# Fitting a nanobody to a SnoaL-like polyketide cyclase

The surface this nanobody covers is largely hydrophobic: two loops and a helix rich in methionine, isoleucine and proline, with a histidine and a glutamate on another helix. It belongs to a SnoaL-like polyketide cyclase from an unclassified Chloroflexota bacterium. All structures and binding effects here are computed, and none has been measured.

Target sequence: MSGEENKALVRRYLDAISGKPKPTSILDQFLSDEILKRHIAETEFGFPNYEIIAEEMLADGDKVMVKVLIRGVHRGNFMGIPATGKQIEALGALIYTITNGKISDHWMLADSMTMMQQLGVIPVQEA

Starting nanobody: EVQLVESGGGVVQPGGSLRLSCVASRITVKNSIMAWYRQTPGNQRDWLATILPFDVTFYADSVKGRFTVSRDNAKNTVYLQMNSLRPEDTALYYCRDELSLYWGQGTLVTVSS

Modelled complex:
Amino acid sequence: MSGEENKALVRRYLDAISGKPKPTSILDQFLSDEILKRHIAETEFGFPNYEIIAEEMLADGDKVMVKVLIRGVHRGNFMGIPATGKQIEALGALIYTITNGKISDHWMLADSMTMMQQLGVIPVQEA
Amino acid sequence: EVQLVESGGGVVQPGGSLRLSCVASRITVKNSIMAWYRQTPGNQRDWLATILPFDVTFYADSVKGRFTVSRDNAKNTVYLQMNSLRPEDTALYYCRDELSLYWGQGTLVTVSS
């Protein structure tokens, strides 16, 4: 598939889940990556209907790199952190690998320090 | 890739203590969210304790006051100190790096009367 076709797939995937319930039936249309599907379910439990908004996309070969903005309200247990009721807004990056028209693997990094500070569970440090 | 190696499990009498270790590679435990879980046969893994940067910790109600999570940044190691052990604490214990989602292989703790 071309880089533009791969970017279009990732865009459709993110549009299908961002700010919405993320049932297995929807995830299975786009993902064969079992680790990512489980992570999405865990994150959705902590932050119901969380947004994942693509800000930039680059494609090369079978890979799509995406700069994302992640937003949500902390309503459930997440990574052992009890629900705080606080809003998060943090940047992240993912590299998706596309195989046979589905996302088959990922690499990701999120600004977890900012997220933990926004949840009020670690101190905010002055620059 | 991240590697996590648990150790320190064994057989102990009720009321006894054990300290589990989790040695990490390819991550720095100081800057990560590290957690301990346990699993009994036929059940899902249960979360027990989490340690965040700046040594902020959280515990499941079932272990609060008995278990303590800590770390040694120089050894890149996370610990679970388990005191006042009960037969229901018998399980396979895992550490997890919550940011990378990697698990260790687990270490078995058996509490038998």

Residues are numbered sequentially along each chain, without an antibody numbering scheme. At the start, the binder's CDR2 loop lies against target residues including Met116, Val121 and Ile122, while CDR3 reaches Met79, His39 and Glu42. Each round makes one or two swaps in the template, meaning the best design so far, and is judged against it.

## Round 1: T50Q

T50Q is a predicted loss for binding. In the template, CDR2's Thr50 hydrogen-bonds to the backbone of target Met79; with glutamine, the binder has no reliable placement. Glutamine can also form hydrogen bonds, but may be too long for so close an approach. The template stays.

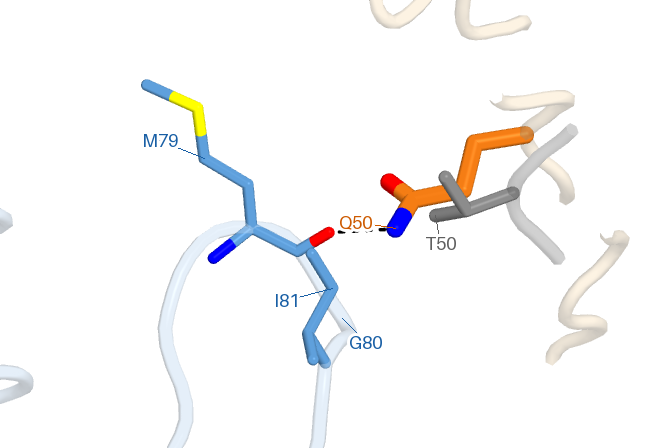
T50Q beside target Met79, Gly80 and Ile81, with the old side chain gray, the new one orange and the target's residues blue. Here and below, any dashes link polar atoms that lie close in one sampled model; the text goes by what most predictions agree on, which may be fewer bonds.

## Round 2: K30E and I33V

With K30E and I33V, modelled binding rises. Both lie in CDR1, where position 30 has no lasting target contact as lysine or glutamate. Val33, one carbon smaller than isoleucine, keeps the hydrophobic contacts with target Met79 and Met116. The contacts neither explain the gain nor show which swap is responsible. Both enter the template.

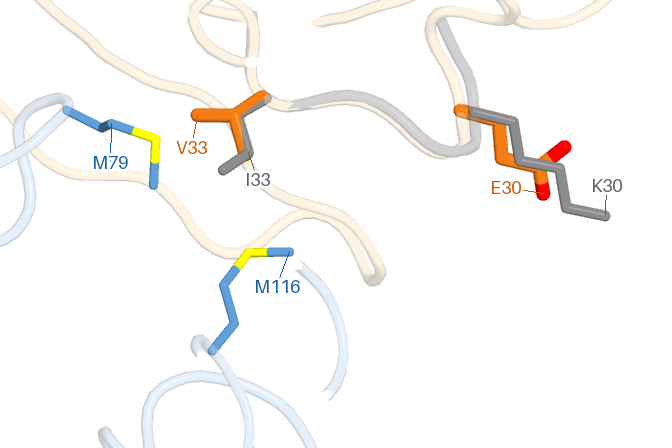
I33V and K30E, with target Met79 and Met116.

## Round 3: T50I and P53F

For the T50I and P53F variant, predicted affinity falls sharply, and no convincing complex emerges. Isoleucine lacks the hydroxyl Thr50 offers the target backbone, while phenylalanine is much bulkier than CDR2's Pro53, which rests on target Met116. Either could be responsible, and neither is kept.

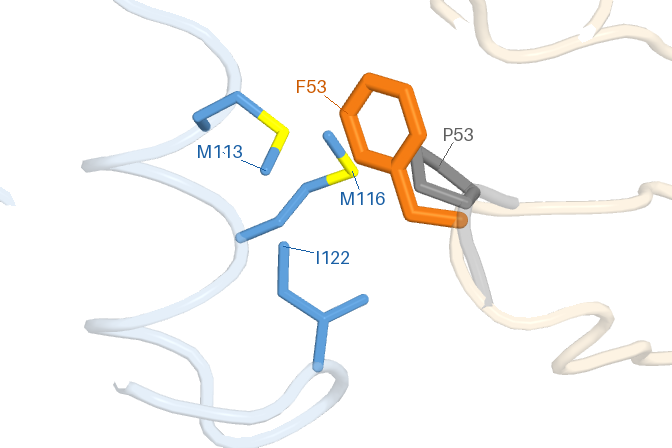
P53F overlaid on the template's pose, near target Met113, Met116 and Ile122.

## Round 4: F58Y

The prediction for F58Y is that binding goes down. Both rings at this CDR2 position touch target Ile81, Pro82 and Val121, so the contacts alone do not explain the loss. Tyrosine's added hydroxyl may be unwelcome among these nonpolar side chains. The template keeps phenylalanine.

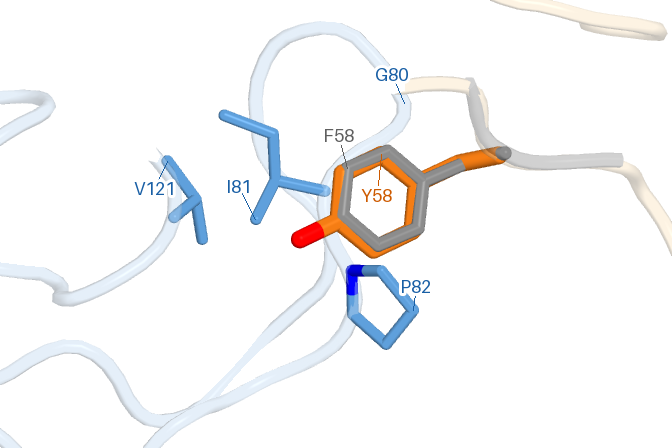
F58Y beside target Gly80, Ile81, Pro82 and Val121.

## Round 5: F58L

F58L is a predicted gain for binding. Leucine keeps target Ile81 but lets go of Pro82 and Val121. The binder's Val33, Leu52 and Leu99 also lose touch with target Met79, Met116 and Ser112, respectively. Lost contacts do not explain a gain, though the two swaps at position 58 suggest that a smaller, wholly nonpolar side chain suits it. Leu58 joins the template.

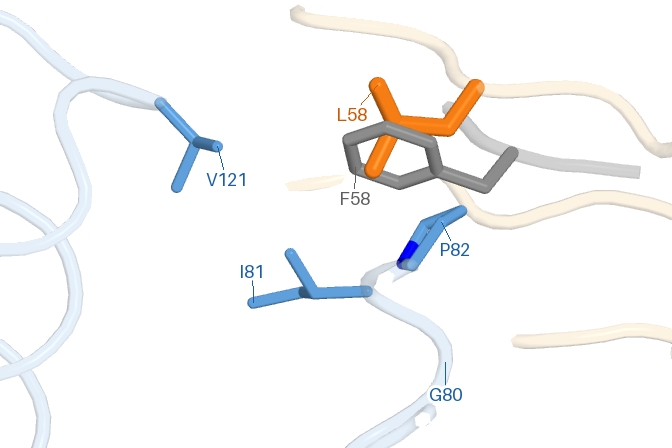
F58L with target Gly80, Ile81, Pro82 and Val121.

## Round 6: T50S and F54S

With T50S and F54S, modelled binding drops steeply, and the binder's position becomes uncertain. In the current template, Thr50 touches target Gly80 and hydrogen-bonds to its backbone, while CDR2's Phe54 covers target Ile122 and Pro123. The serines remove a methyl group and a whole ring, plausibly costing hydrophobic contact, though their effects cannot be separated. Both are dropped.

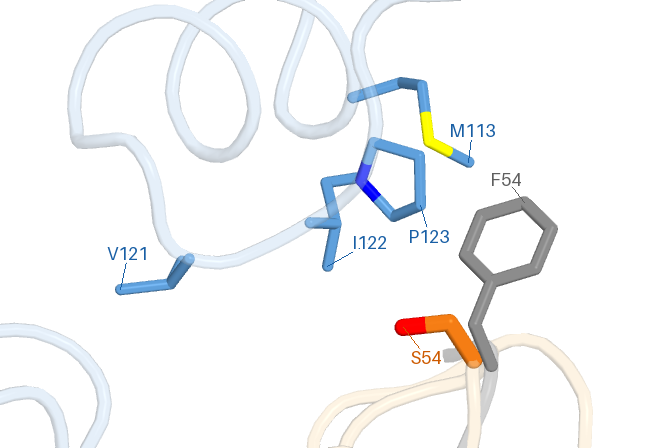
F54S overlaid on the template's pose, near target Met113, Val121, Ile122 and Pro123.

## Round 7: M34I and L101R

For the M34I and L101R variant, predicted affinity rises. CDR1 position 34 has no stable target contact before or after. In CDR3, Leu101 only grazes target His39 and Glu42, whereas Arg101 lies against His39. Arginine's reach and flat charged tip may suit this polar patch, but Ile34 could also contribute from within the nanobody. Both are carried forward.

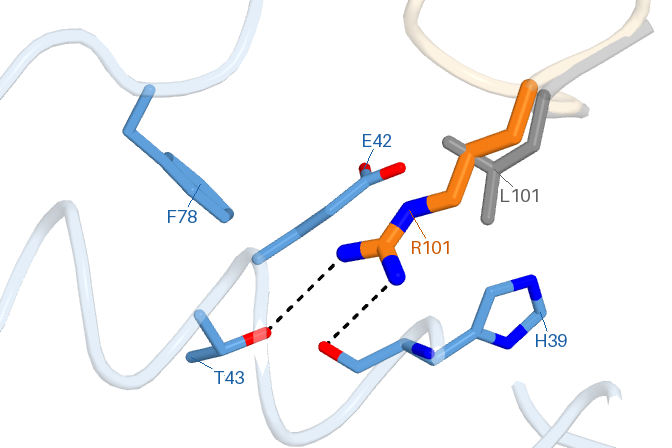
L101R with target His39, Glu42, Thr43 and Phe78.

## Round 8: A35G

The call for A35G is that predicted binding is far down. Ala35, in CDR1, merely brushes target Gly80, and glycine loses even that. The binder also shifts, and its framework Trp47 loses a hydrogen bond to the Gly80 backbone. Alanine's methyl group may help keep this region seated. The template is unchanged.

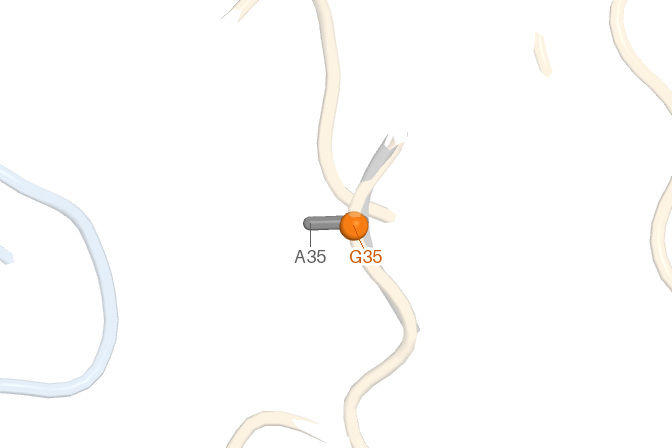
A35G, with the old binder overlaid on the new pose and no target residue close enough to draw.

## Round 9: R96N

R96N is a large predicted loss for binding. CDR3's Arg96 forms a salt bridge with target Glu42, while the shorter, uncharged asparagine holds no target contact. As this swap comes alone, it is good evidence that the charge pair matters. Arg96 stays.

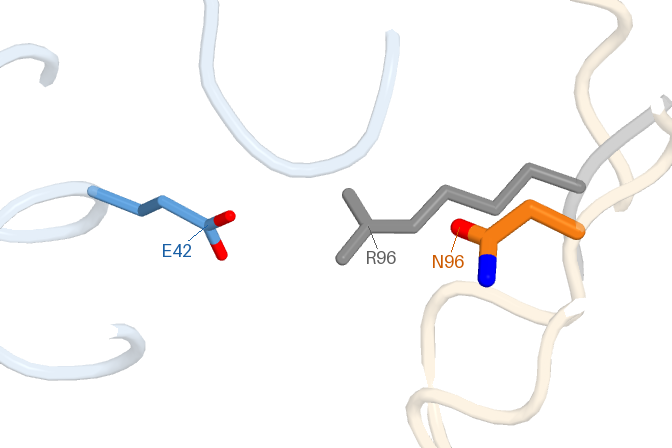
R96N beside target Glu42.

## Round 10: L52F and E98W

With L52F and E98W, modelled binding drops heavily. CDR2's Phe52 keeps leucine's partners, target Ile81, Met116, Val121 and Ile122. In CDR3, Glu98 touches target Met79, and tryptophan adds Phe78, Met115 and Met116.

However, the binder moves. Its Trp47 and Thr50 lose their hydrogen bonds to target Gly80, Thr50 bonding to the Met79 backbone instead. Trp47 also leaves target Pro82, while Pro53 gains target Met113 and Ile122. The added bulk may buy new contacts at the expense of a better overall fit. Neither swap is kept.

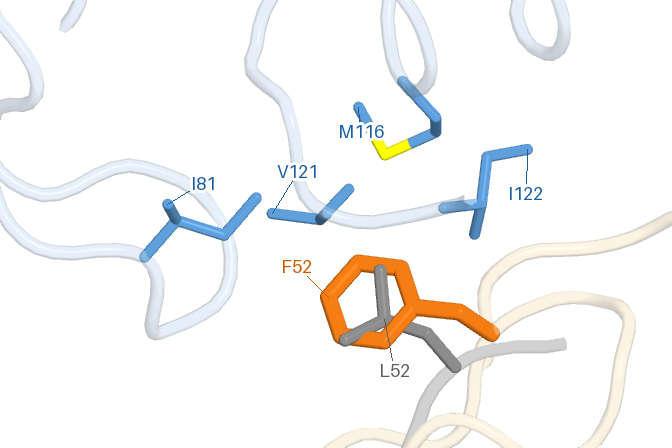
L52F among target Ile81, Met116, Val121 and Ile122.

## Round 11: A35Y and E98Q

For the A35Y and E98Q variant, predicted affinity falls a long way, with no dependable pose. Tyrosine may crowd target Gly80, which Ala35 already brushes. Glutamine preserves the size of Glu98, next to target Met79, but removes its charge. The blame cannot be divided, and the template stands.

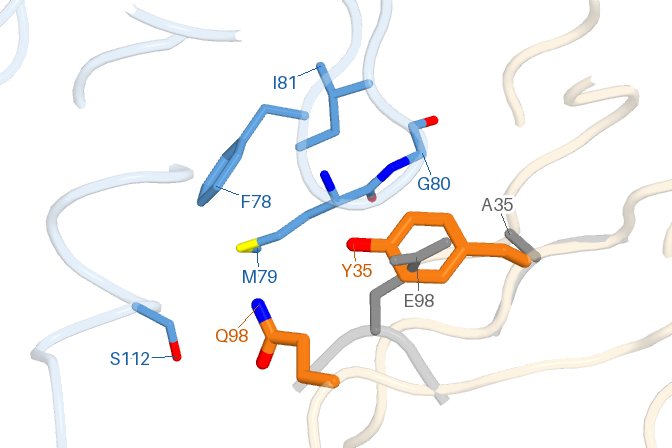
E98Q and A35Y overlaid on the template's pose, near target Phe78, Met79, Gly80, Ile81 and Ser112.

## Round 12: V33T and E98I

The prediction for V33T with E98I is that binding goes sharply down. No trustworthy complex forms. Threonine would put a hydroxyl where Val33 meets target Met79 and Met116, probably a poor match. Isoleucine replaces Glu98, also beside Met79, with a shorter, branched, uncharged side chain. Either may hurt, and both are discarded.

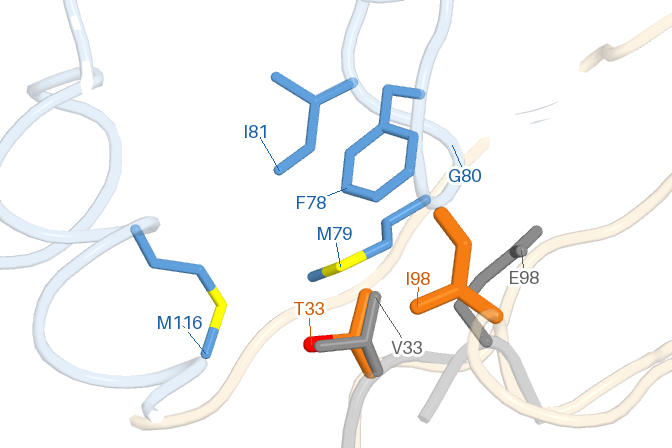
E98I and V33T overlaid on the template's pose, near target Phe78, Met79, Gly80, Ile81 and Met116.

## Round 13: T50L and L52V

T50L with L52V is a major predicted loss for binding, and the binder finds no clear seat. Leucine cannot make Thr50's side-chain hydrogen bond to target Gly80. Valine may be too short to fill Leu52's place among target Ile81, Met116, Val121 and Ile122. The template carries on.

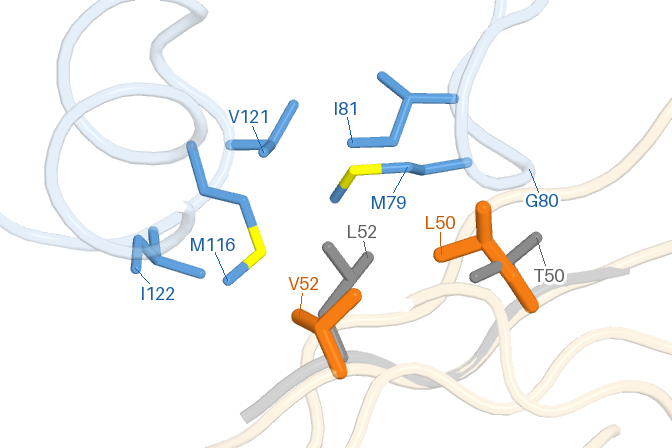
L52V and T50L overlaid on the template's pose, near target Met79, Gly80, Ile81, Met116, Val121 and Ile122.

## Round 14: V33W and V56F

With V33W and V56F, modelled binding drops greatly, leaving the pose unresolved. Val33 sits against target Met79 and Met116, and CDR2's Val56 against target Val121. The replacements are hydrophobic too, so their size is the likelier problem, at one site or both. The valines remain.

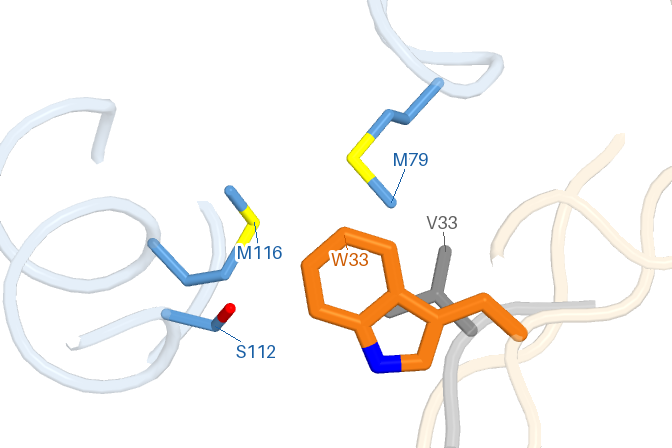
V33W with target Met79, Ser112 and Met116.

## Round 15: T50S and E98S

For the T50S and E98S variant, predicted affinity falls steeply. Ser50 keeps the hydrogen bond to target Gly80 but not threonine's packing there, and Ser98 still touches target Met79. The binder's Leu52 loses target Ile81, although its Tyr37 gains a hydrogen bond to the Gly80 backbone and its Arg101 and Tyr102 reach target Ile35. Looser packing or the lost charge may outweigh these additions. Neither swap is adopted.

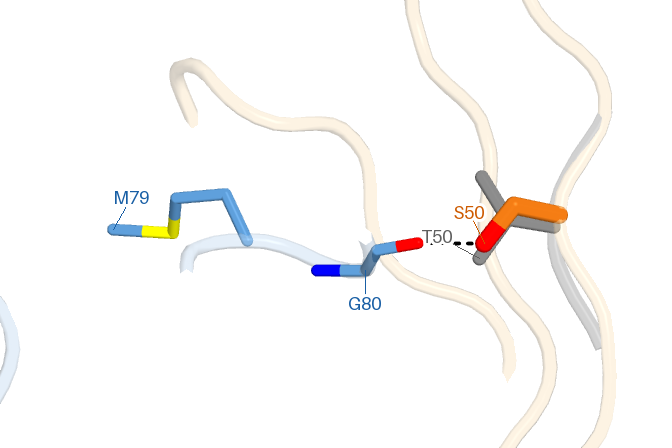
T50S beside target Met79 and Gly80.

## Round 16: T50S and P53W

The call for T50S with P53W is that predicted binding is far down, with no credible placement. Serine removes the methyl group of Thr50, beside target Gly80. Tryptophan replaces the compact Pro53 against target Met116 and may crowd it or alter CDR2's shape. The effects are entangled, and the template is retained.

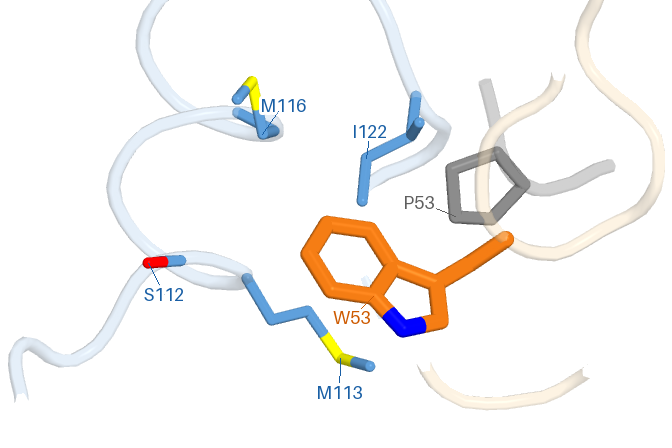
P53W with target Ser112, Met113, Met116 and Ile122.

## What this target wants

The best design is the round 7 template, carrying K30E, I33V, M34I, F58L and L101R. It is predicted to bind far better than the start, with a confidently modelled interface.

Final nanobody: EVQLVESGGGVVQPGGSLRLSCVASRITVENSVIAWYRQTPGNQRDWLATILPFDVTLYADSVKGRFTVSRDNAKNTVYLQMNSLRPEDTALYYCRDELSRYWGQGTLVTVSS

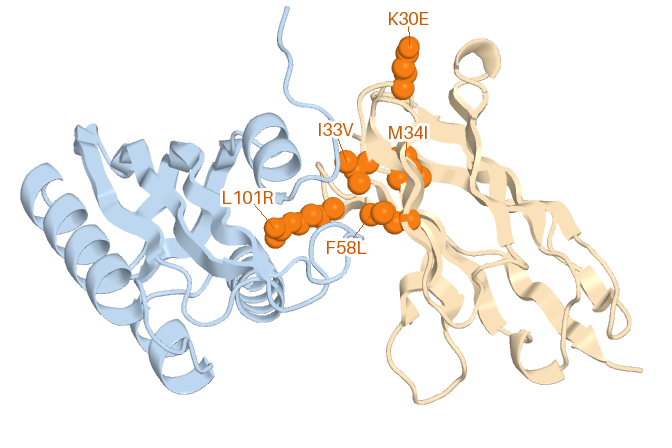
The final complex, with the target pale blue, the binder pale orange and side chains that differ from the start as orange spheres.

The predictions favor a close fit around target Gly80, whose backbone takes hydrogen bonds from the binder's Trp47 and Thr50. Keep threonine at 50 and alanine at 35, since every variant changing either fares worse. At the polar patch, they favor Arg96 paired with target Glu42 and, less certainly, Arg101 against target His39.

The hydrophobic surface appears to want nonpolar side chains of matched size: binder Val33 on Met79 and Met116, Leu52 among Ile81, Met116, Val121 and Ile122, Pro53 on Met116, Phe54 on Ile122 and Pro123, Val56 on Val121, and Leu58 on Ile81 and, in the final model, Pro82. Glu98, against target Met79, also seems worth keeping. Of these positions, only 58 is tested on its own.

The predictions argue against removing the salt bridge, adding polar groups to the hydrophobic face, and putting large aromatics at binder positions 33, 35, 52, 53, 56 or 98, though the evidence on those aromatics comes entirely from paired swaps.